Side chains at the interface of a minibinder and a ferritin-like protein

A tyrosine stands out from one helix of the target, offering a binder a broad aromatic ring right beside a lysine. Nearby lie a second helix and a long loop rich in glycine, proline and hydrophobic residues. The target is a Ferritin/DPS domain-containing protein from Planctomycetia, and its partner is a helical minibinder of 94 residues. All structures and outcomes here are model predictions, and none comes from an experiment.

Target sequence: MNNTIDILNRILGIHNASLVAYIKYAEPWVAHGQEEAMALVKDAIEDQERSVKMLGERILDLGGIVQPGAFPLTFTSFHDVSLDYLLNLLLVTQQDDINVIQQCVDSLEADTRDRAIAEEILGNAQAHLETFQEIVAGEAADA

Starting binder sequence: MNEKEKQLVSSAGEQMVQILNISPELKPKREKILKLYSEGKTLDAIEIFLEALVKDPEKHDGGIYLFSLHIKQLERSSEGTDYSKLRDLLKKGQ

Predicted complex (target, then binder):
């Protein structure tokens, strides 16, 4: 039981302290013509907040304590950057987060509610990365 | 205050500091909140923090939710401390 709570908290902390989550607090410069790209990033933020809520409720149901993690100090250097700069950084950081979430999923017992929750959240994170990749690829083609 | 309650208060204080450091909307209250926190007045700091948080509920809805979980756990663990004011503040932001 404590191992499951620790794993769910790790996934929660990754989301709550992710670069994607940070953008809500430190919105980048959005150039003319990038409004749709920023809207897609905001959709990803909302999806991540739903994942945090789902994990938080489950941790509570298991009798655990929610431990939301901390943003890396290096994120404070990103408060006056362009959307393009953040998107390119997101390609790397999102993939790193996905790799850790995959390890968390693999550590949960098969055919359990907790693994199903983690698998849904992994799928969402992978979809967000694909969205960011498509935005970056579309902007490079237009340059 | 029992050990579980102390741990829950400490966890809530740490989360408060994380949000304070990054949210520009909380900047006007940051120094006051951190001063109370440094003096060990964590629940007093949290009260002022939550008052500021709920003034922009769309931007802070994730934090409001997480703090509703913290307060719920504190209420279940407490044998004497009254958390109803903090709970009521959070309801206004939902």
């Amino acid at each position: 039981m404590n191992n499951t709570i620790d794993i769910l908290n790790r996934i929660l902390g990754i989301h709550n302290a992710s670069l994607v989550a940070y953008i809500k607090y430190a919105e980048p410069w959005v150039a003319h013509g990038q409004e749709e790209a920023m809207a897609l990033v905001k959709d990803a933020i909302e999806d991540q907040e739903r994942s945090v809520k789902m994990l938080g409720e489950r941790i509570l149901d298991l009798g655990g304590i929610v431990q939301p993690g901390a943003f890396p100090l290096t994120f404070t250097s990103f408060h006056d950057v362009s959307l393009d700069y953040l998107l390119n950084l997101l390609l790397v950081t999102q993939q790193d987060d996905i790799n850790v979430i995959q390890q968390c999923v693999d550590s949960l017992e098969a055919d359990t509610r907790d693994r199903a929750i983690a698998e849904e959240i992994l799928g969402n994170a992978q979809a967000h990365l694909e969205t960011f990749q498509e935005i970056v690829a579309g902007e490079a083609a237009d340059a | 205050m029992n050990e579980k309650e102390k741990q829950l208060v400490s966890s809530a204080g740490e989360q408060m500091v994380q949000i304070l450091n990054i949210s520009p909307e909380l900047k006007p209250k940051r120094e006051k909140i951190l001063k109370l926190y440094s003096e060990g007045k964590t629940l007093d700091a949290i009260e002022i923090f939550l008052e500021a948080l709920v003034k922009d509920p769309e931007k802070h809805d994730g934090g409001i939710y997480l703090f509703s979980l913290h307060i719920k756990q504190l209420e279940r663990s407490s044998e004497g401390t009254d958390y109803s004011k903090l709970r009521d503040l959070l309801k206004k932001g939902q």

At the start, the binder's first helix follows the target loop from I65 to F71 and reaches target Y22 and Y25, the tyrosine beside K24. Its fourth helix meets target K24 and Y25 and the helical stretch from V52 to L60. Each design below makes one replacement in the best design so far and is ranked against it.

The first design is E58Q, in a binder loop where the glutamate only grazes target K24. The variant looks like neither a better nor a worse predicted binder than the start, which is retained. Glutamine grazes K24 too, so the lost negative charge probably contributes little at this distance.

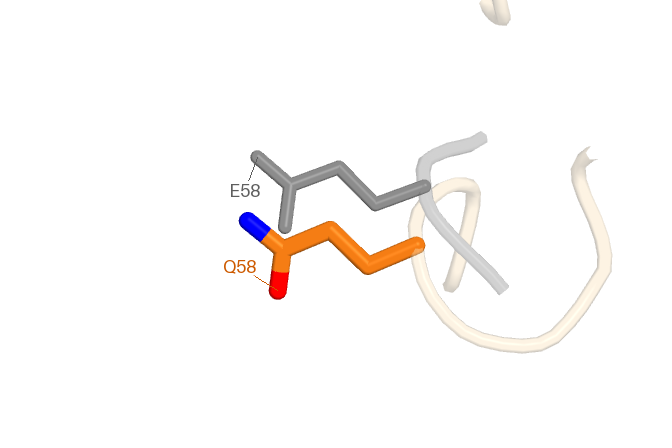
Binder E58Q, with the old side chain gray and the new one orange; target residues, blue in these close-ups, are too distant to appear here. Throughout, dashed lines are the polar contacts of just the one model drawn; the text counts only contacts that most of the models share.

L53I changes a leucine in the binder's third helix that has no lasting contact with the target. If the binder takes on this replacement, its engagement will likely be preserved, and the leucine stays. Isoleucine makes no lasting contact either. Elsewhere, binder K4 meets target I65, binder H70 meets target P68, and binder S23 leaves target Y25, with no evident net effect.

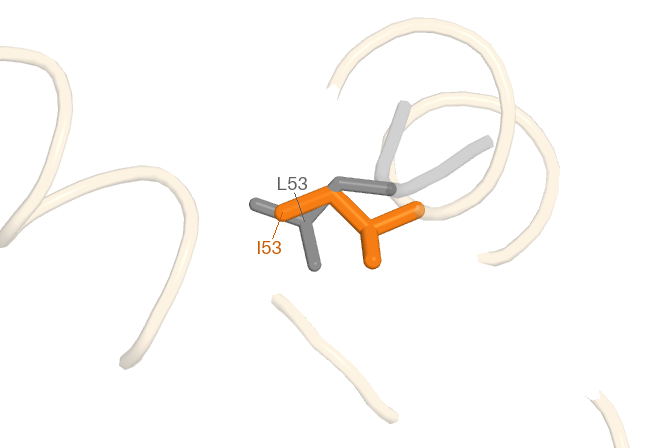
Binder L53I, with no target residue near enough to draw.

L8V shortens a first-helix side chain that rests on target I65. Predicted affinity improves, and this becomes the best design so far. Valine still rests on I65, while binder K4 gains a hydrogen bond to the backbone of target G63. The smaller hydrophobic group may let this end of the helix settle more comfortably against the loop.

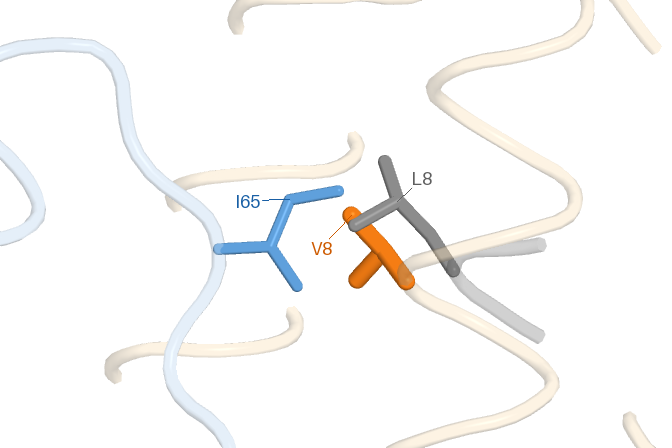
Binder L8V beside target I65.

Further along that helix, Q18G removes a side chain that lies against target A70 and F71 and hydrogen-bonds to the F71 backbone. The variant looks like a far better binder in the prediction, and the glycine is carried forward. It only brushes A70, but new contacts appear elsewhere: binder N21 with target L73, binder L66 with target P68, and binder L69 with target V66. The likely explanation is that glutamine, despite its hydrogen bond, holds the surfaces apart, while glycine makes room for the loop.

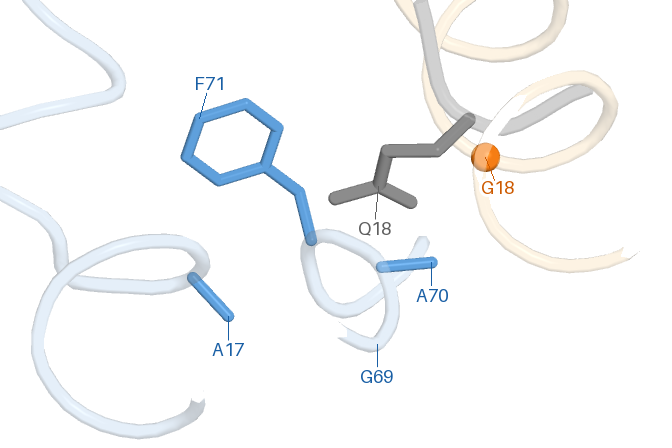
Binder Q18G with target A17, G69, A70 and F71.

K59D reverses the charge of a fourth-helix lysine that lies against target Y25. With this replacement, engagement will likely be impaired, so the lysine stays. Aspartate scarcely reaches the tyrosine. Lysine offers a run of methylene groups and a positive tip, both suited to an aromatic ring, and the short acid probably cannot supply an equivalent.

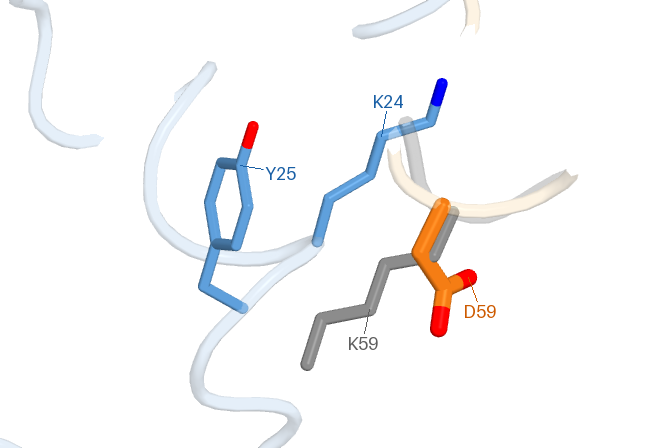
Binder K59D with target K24 and Y25.

I22F enlarges a residue of the binder's first helix that nestles among target Y22, Y25 and F71. Predicted affinity worsens, and isoleucine is kept. Phenylalanine retains target Y22 and F71 and reaches L73 and T76, but gives up Y25. A compact, branched side chain seems to fit this aromatic cluster better than another flat ring does.

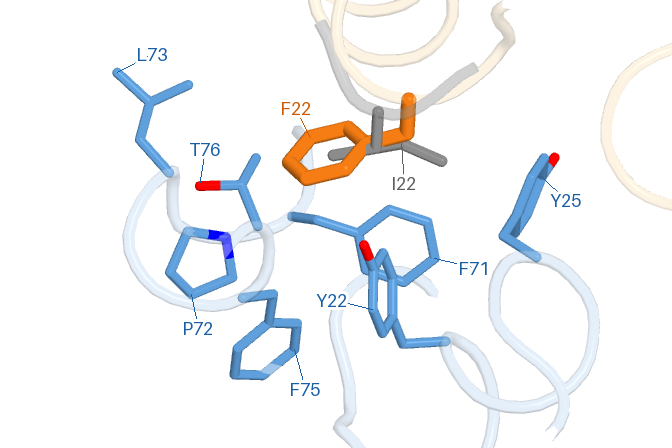
Binder I22F among target Y22, Y25, F71, P72, L73, F75 and T76.

E58R puts a positive charge in place of the binder loop glutamate that skims target K24. This variant looks neither stronger nor weaker in predicted binding than the best design so far, and is set aside. Arginine also just skims K24. That even a charge reversal makes little difference suggests there is no important pairing with that lysine.

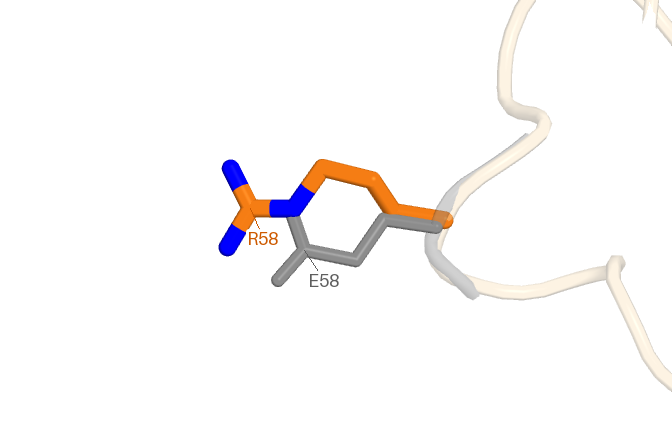
Binder E58R, with no target residue within drawing distance.

V8Y places a large aromatic residue where the binder's valine sits on target I65. If the binder takes it on, engagement will likely be severely impaired, so valine remains. Tyrosine still touches I65, but binder K4 loses both that isoleucine and its hydrogen bond to target G63, and binder L69 comes off target L60. Valine ranks above both leucine and tyrosine here, which suggests that extra bulk disturbs the seating of the helix.

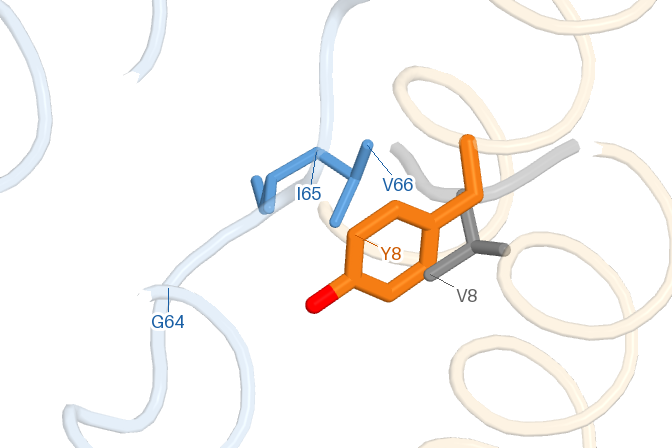
Binder V8Y with target G64, I65 and V66.

L69Y replaces a fourth-helix leucine that covers target G56, L60 and V66. Predicted affinity falls sharply, and the leucine is retained. Tyrosine keeps those partners, adds target E57 and hydrogen-bonds to the backbone of target K53. Meanwhile binder L66 gains target N16, and binder H70 loses target V66. The contacts alone do not explain so large a fall, though the ring may be too bulky for the shallow space over G56.

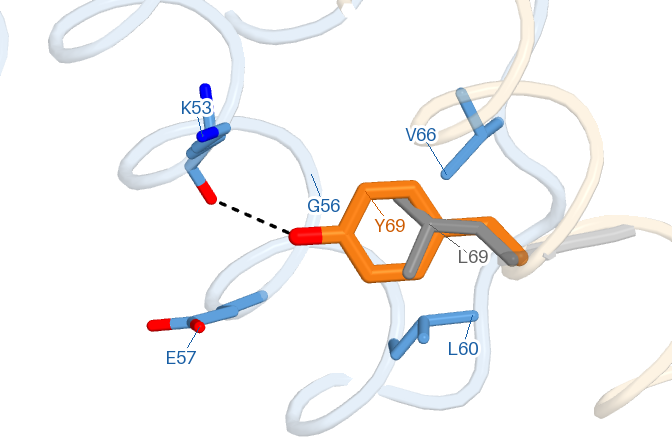
Binder L69Y with target K53, G56, E57, L60 and V66.

D61N neutralizes a fourth-helix aspartate that forms a salt bridge with target K24 but sits near the like charge of target E49. The variant looks about as good a predicted binder as the best design so far, which keeps its aspartate. Asparagine hydrogen-bonds to both K24 and E49, and binder H60 gains a hydrogen bond to target Y25. These bonds and the relief of repulsion plausibly offset the lost salt bridge.

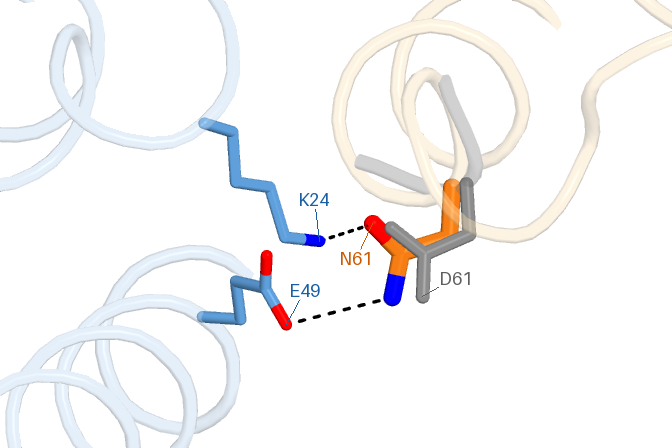
Binder D61N with target K24 and E49.

One turn along, Y65D replaces a binder tyrosine that leans on target K53 and now hydrogen-bonds to target E57. With this change, engagement will likely be enhanced, and D65 joins V8 and G18 in the best design so far. Aspartate stays against K53. Binder I19 gains target Y25, binder P24 gains target H79, and binder L69 trades target V66 for E57. A negative charge may suit the neighboring lysine, although no salt bridge is seen, and the smaller side chain may also let the binder settle differently.

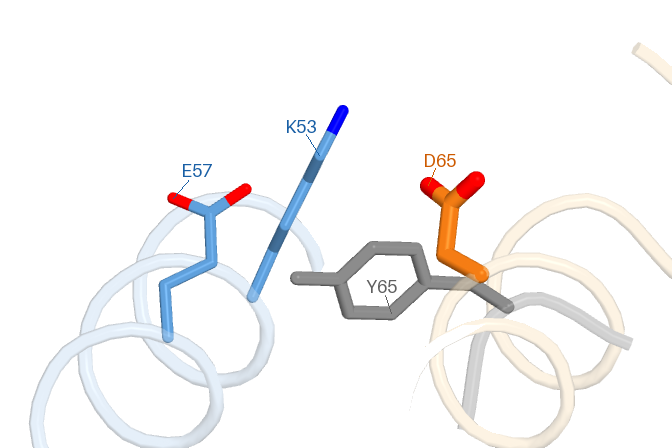
Binder Y65D with target K53 and E57.

H60Y changes a fourth-helix histidine in glancing contact with target Y25. Predicted affinity is maintained, and the replacement is not adopted. The new ring lies more fully against Y25, and binder K59 hydrogen-bonds to that residue's backbone, but binder I22 loses a contact it has by now made with target T76. The gains and the loss may roughly cancel.

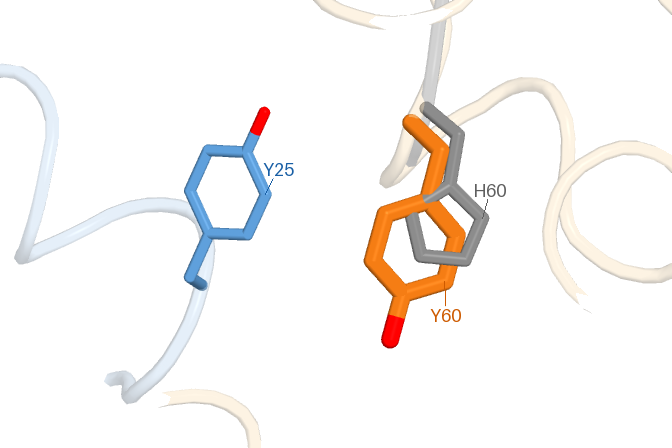
Binder H60Y beside target Y25.

K59E substitutes glutamate for the binder lysine resting on target Y25. The variant looks like a far worse binder in the model, and lysine is kept. Glutamate leaves Y25 and only brushes target K24, while binder I22 and P24 lose target T76 and H79, respectively. A longer acid is thus no remedy. Losing the tyrosine contact probably matters, and nearby target E27 may further disfavor a negative charge.

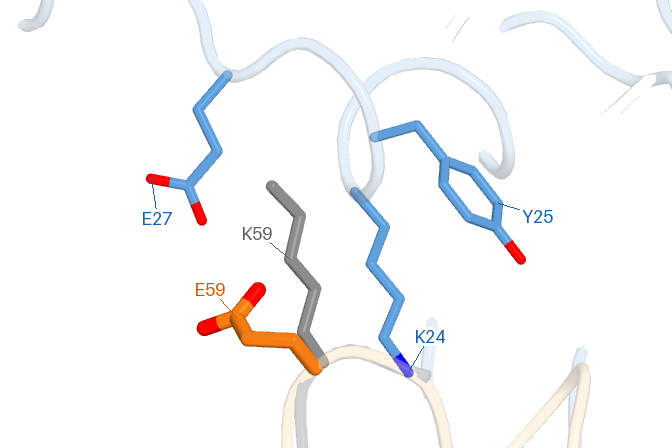
Binder K59E with target K24, Y25 and E27.

E58A trims the binder glutamate at the fringe of target K24 to a methyl group. If the binder takes on alanine, engagement will likely be unchanged, and the best design so far stands. The marginal contact persists. Since glutamate, glutamine, arginine and alanine all fare alike, this side chain appears to do little for the interface.

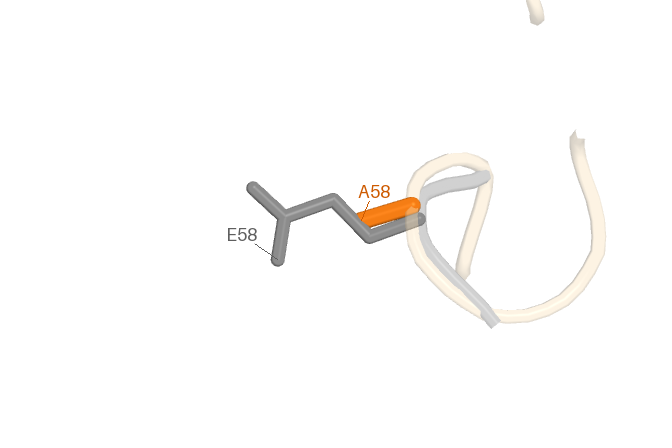
Binder E58A, with no target residue close enough to show.

L89I alters a leucine in the binder's fifth helix that makes no consistent contact with the target. Computed affinity holds level, and the leucine stays. Isoleucine likewise has no regular partner on the target. Binder K59 gains a hydrogen bond to the backbone of target Y25, but a conservative change outside the interface presumably leaves the overall fit much as it is.

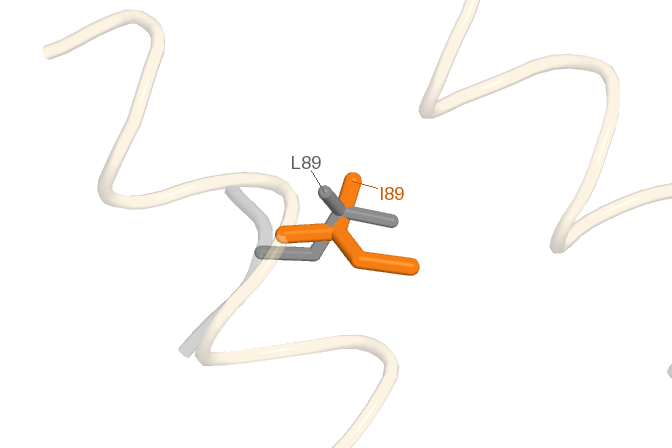
Binder L89I, with no target residue in drawing range.

G18Q puts glutamine back where the binder's glycine lightly touches target A70 and F71. Predicted affinity worsens greatly, so glycine is retained. Glutamine again presses on both residues and bonds to the F71 backbone, yet binder N21, I22 and P24 lose target L73, T76 and H79, respectively. This mirrors Q18G and supports the inference that an attractive local contact can cost the fit of a wider surface.

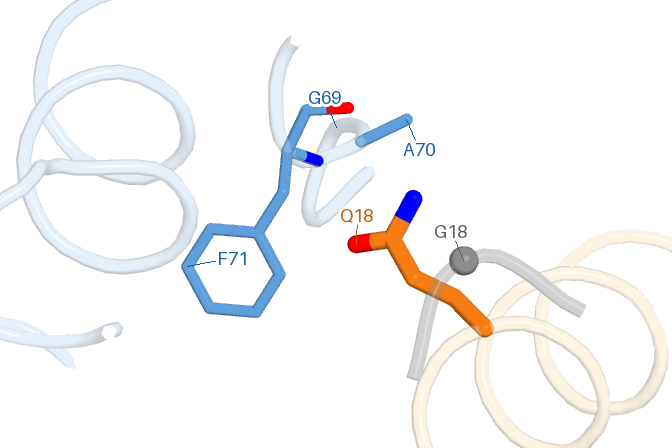
Binder G18Q with target G69, A70 and F71.

K59H exchanges the binder lysine on target Y25 for a shorter, mostly neutral ring. The variant looks like a worse predicted binder than the best design so far and is dropped. Histidine makes only faint contact with target K24, Y25 and E27, and binder I22 and P24 again lose target T76 and H79. Negative charge therefore cannot be the whole explanation at this position. What aspartate, glutamate and histidine share is poorer contact with Y25, the likeliest common cause.

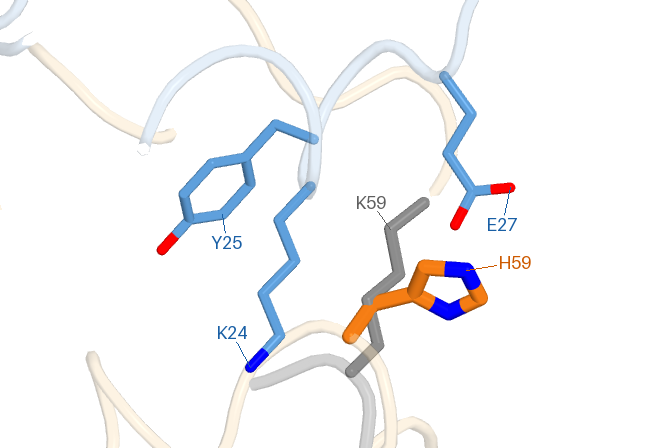
Binder K59H with target K24, Y25 and E27.

The best design overall carries L8V, Q18G and Y65D. It ranks far above the start in predicted binding, and its interface is modelled with confidence.

Final binder sequence: MNEKEKQVVSSAGEQMVGILNISPELKPKREKILKLYSEGKTLDAIEIFLEALVKDPEKHDGGIDLFSLHIKQLERSSEGTDYSKLRDLLKKGQ

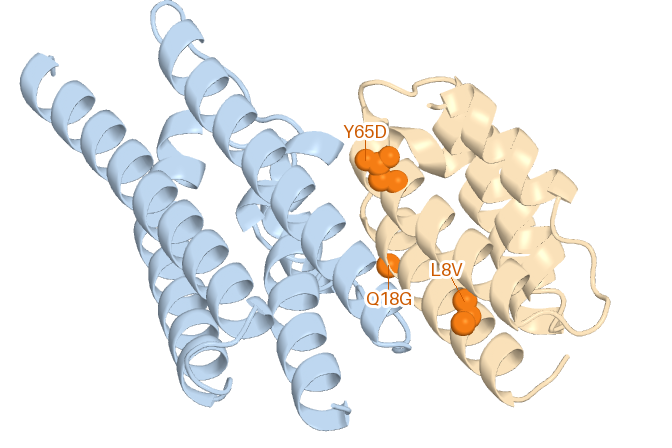
The whole final complex, with the target pale blue, the binder pale orange and the side chains that differ from the start as orange spheres.

Along the target's loop, the predictions favor a first helix with small side chains at key points: valine at binder position 8 against target I65, and glycine at 18 opposite target A70 and F71. Larger residues at either place come with fewer contacts elsewhere, even when their own look good. Around target Y25, they favor a branched isoleucine at binder position 22 and a long lysine at 59, and they disfavor phenylalanine at the former and acids or histidine at the latter.

Against the target helix bearing K53, G56 and L60, the predictions favor aspartate at binder position 65 and leucine at 69, with tyrosine best avoided at both. Binder position 61 accepts aspartate or asparagine beside target K24, while 53, 58, 60 and 89 tolerate the replacements tried. Overall, the predicted preference is for a binder that keeps its contacts with target Y25 and avoids added bulk where the two surfaces run close.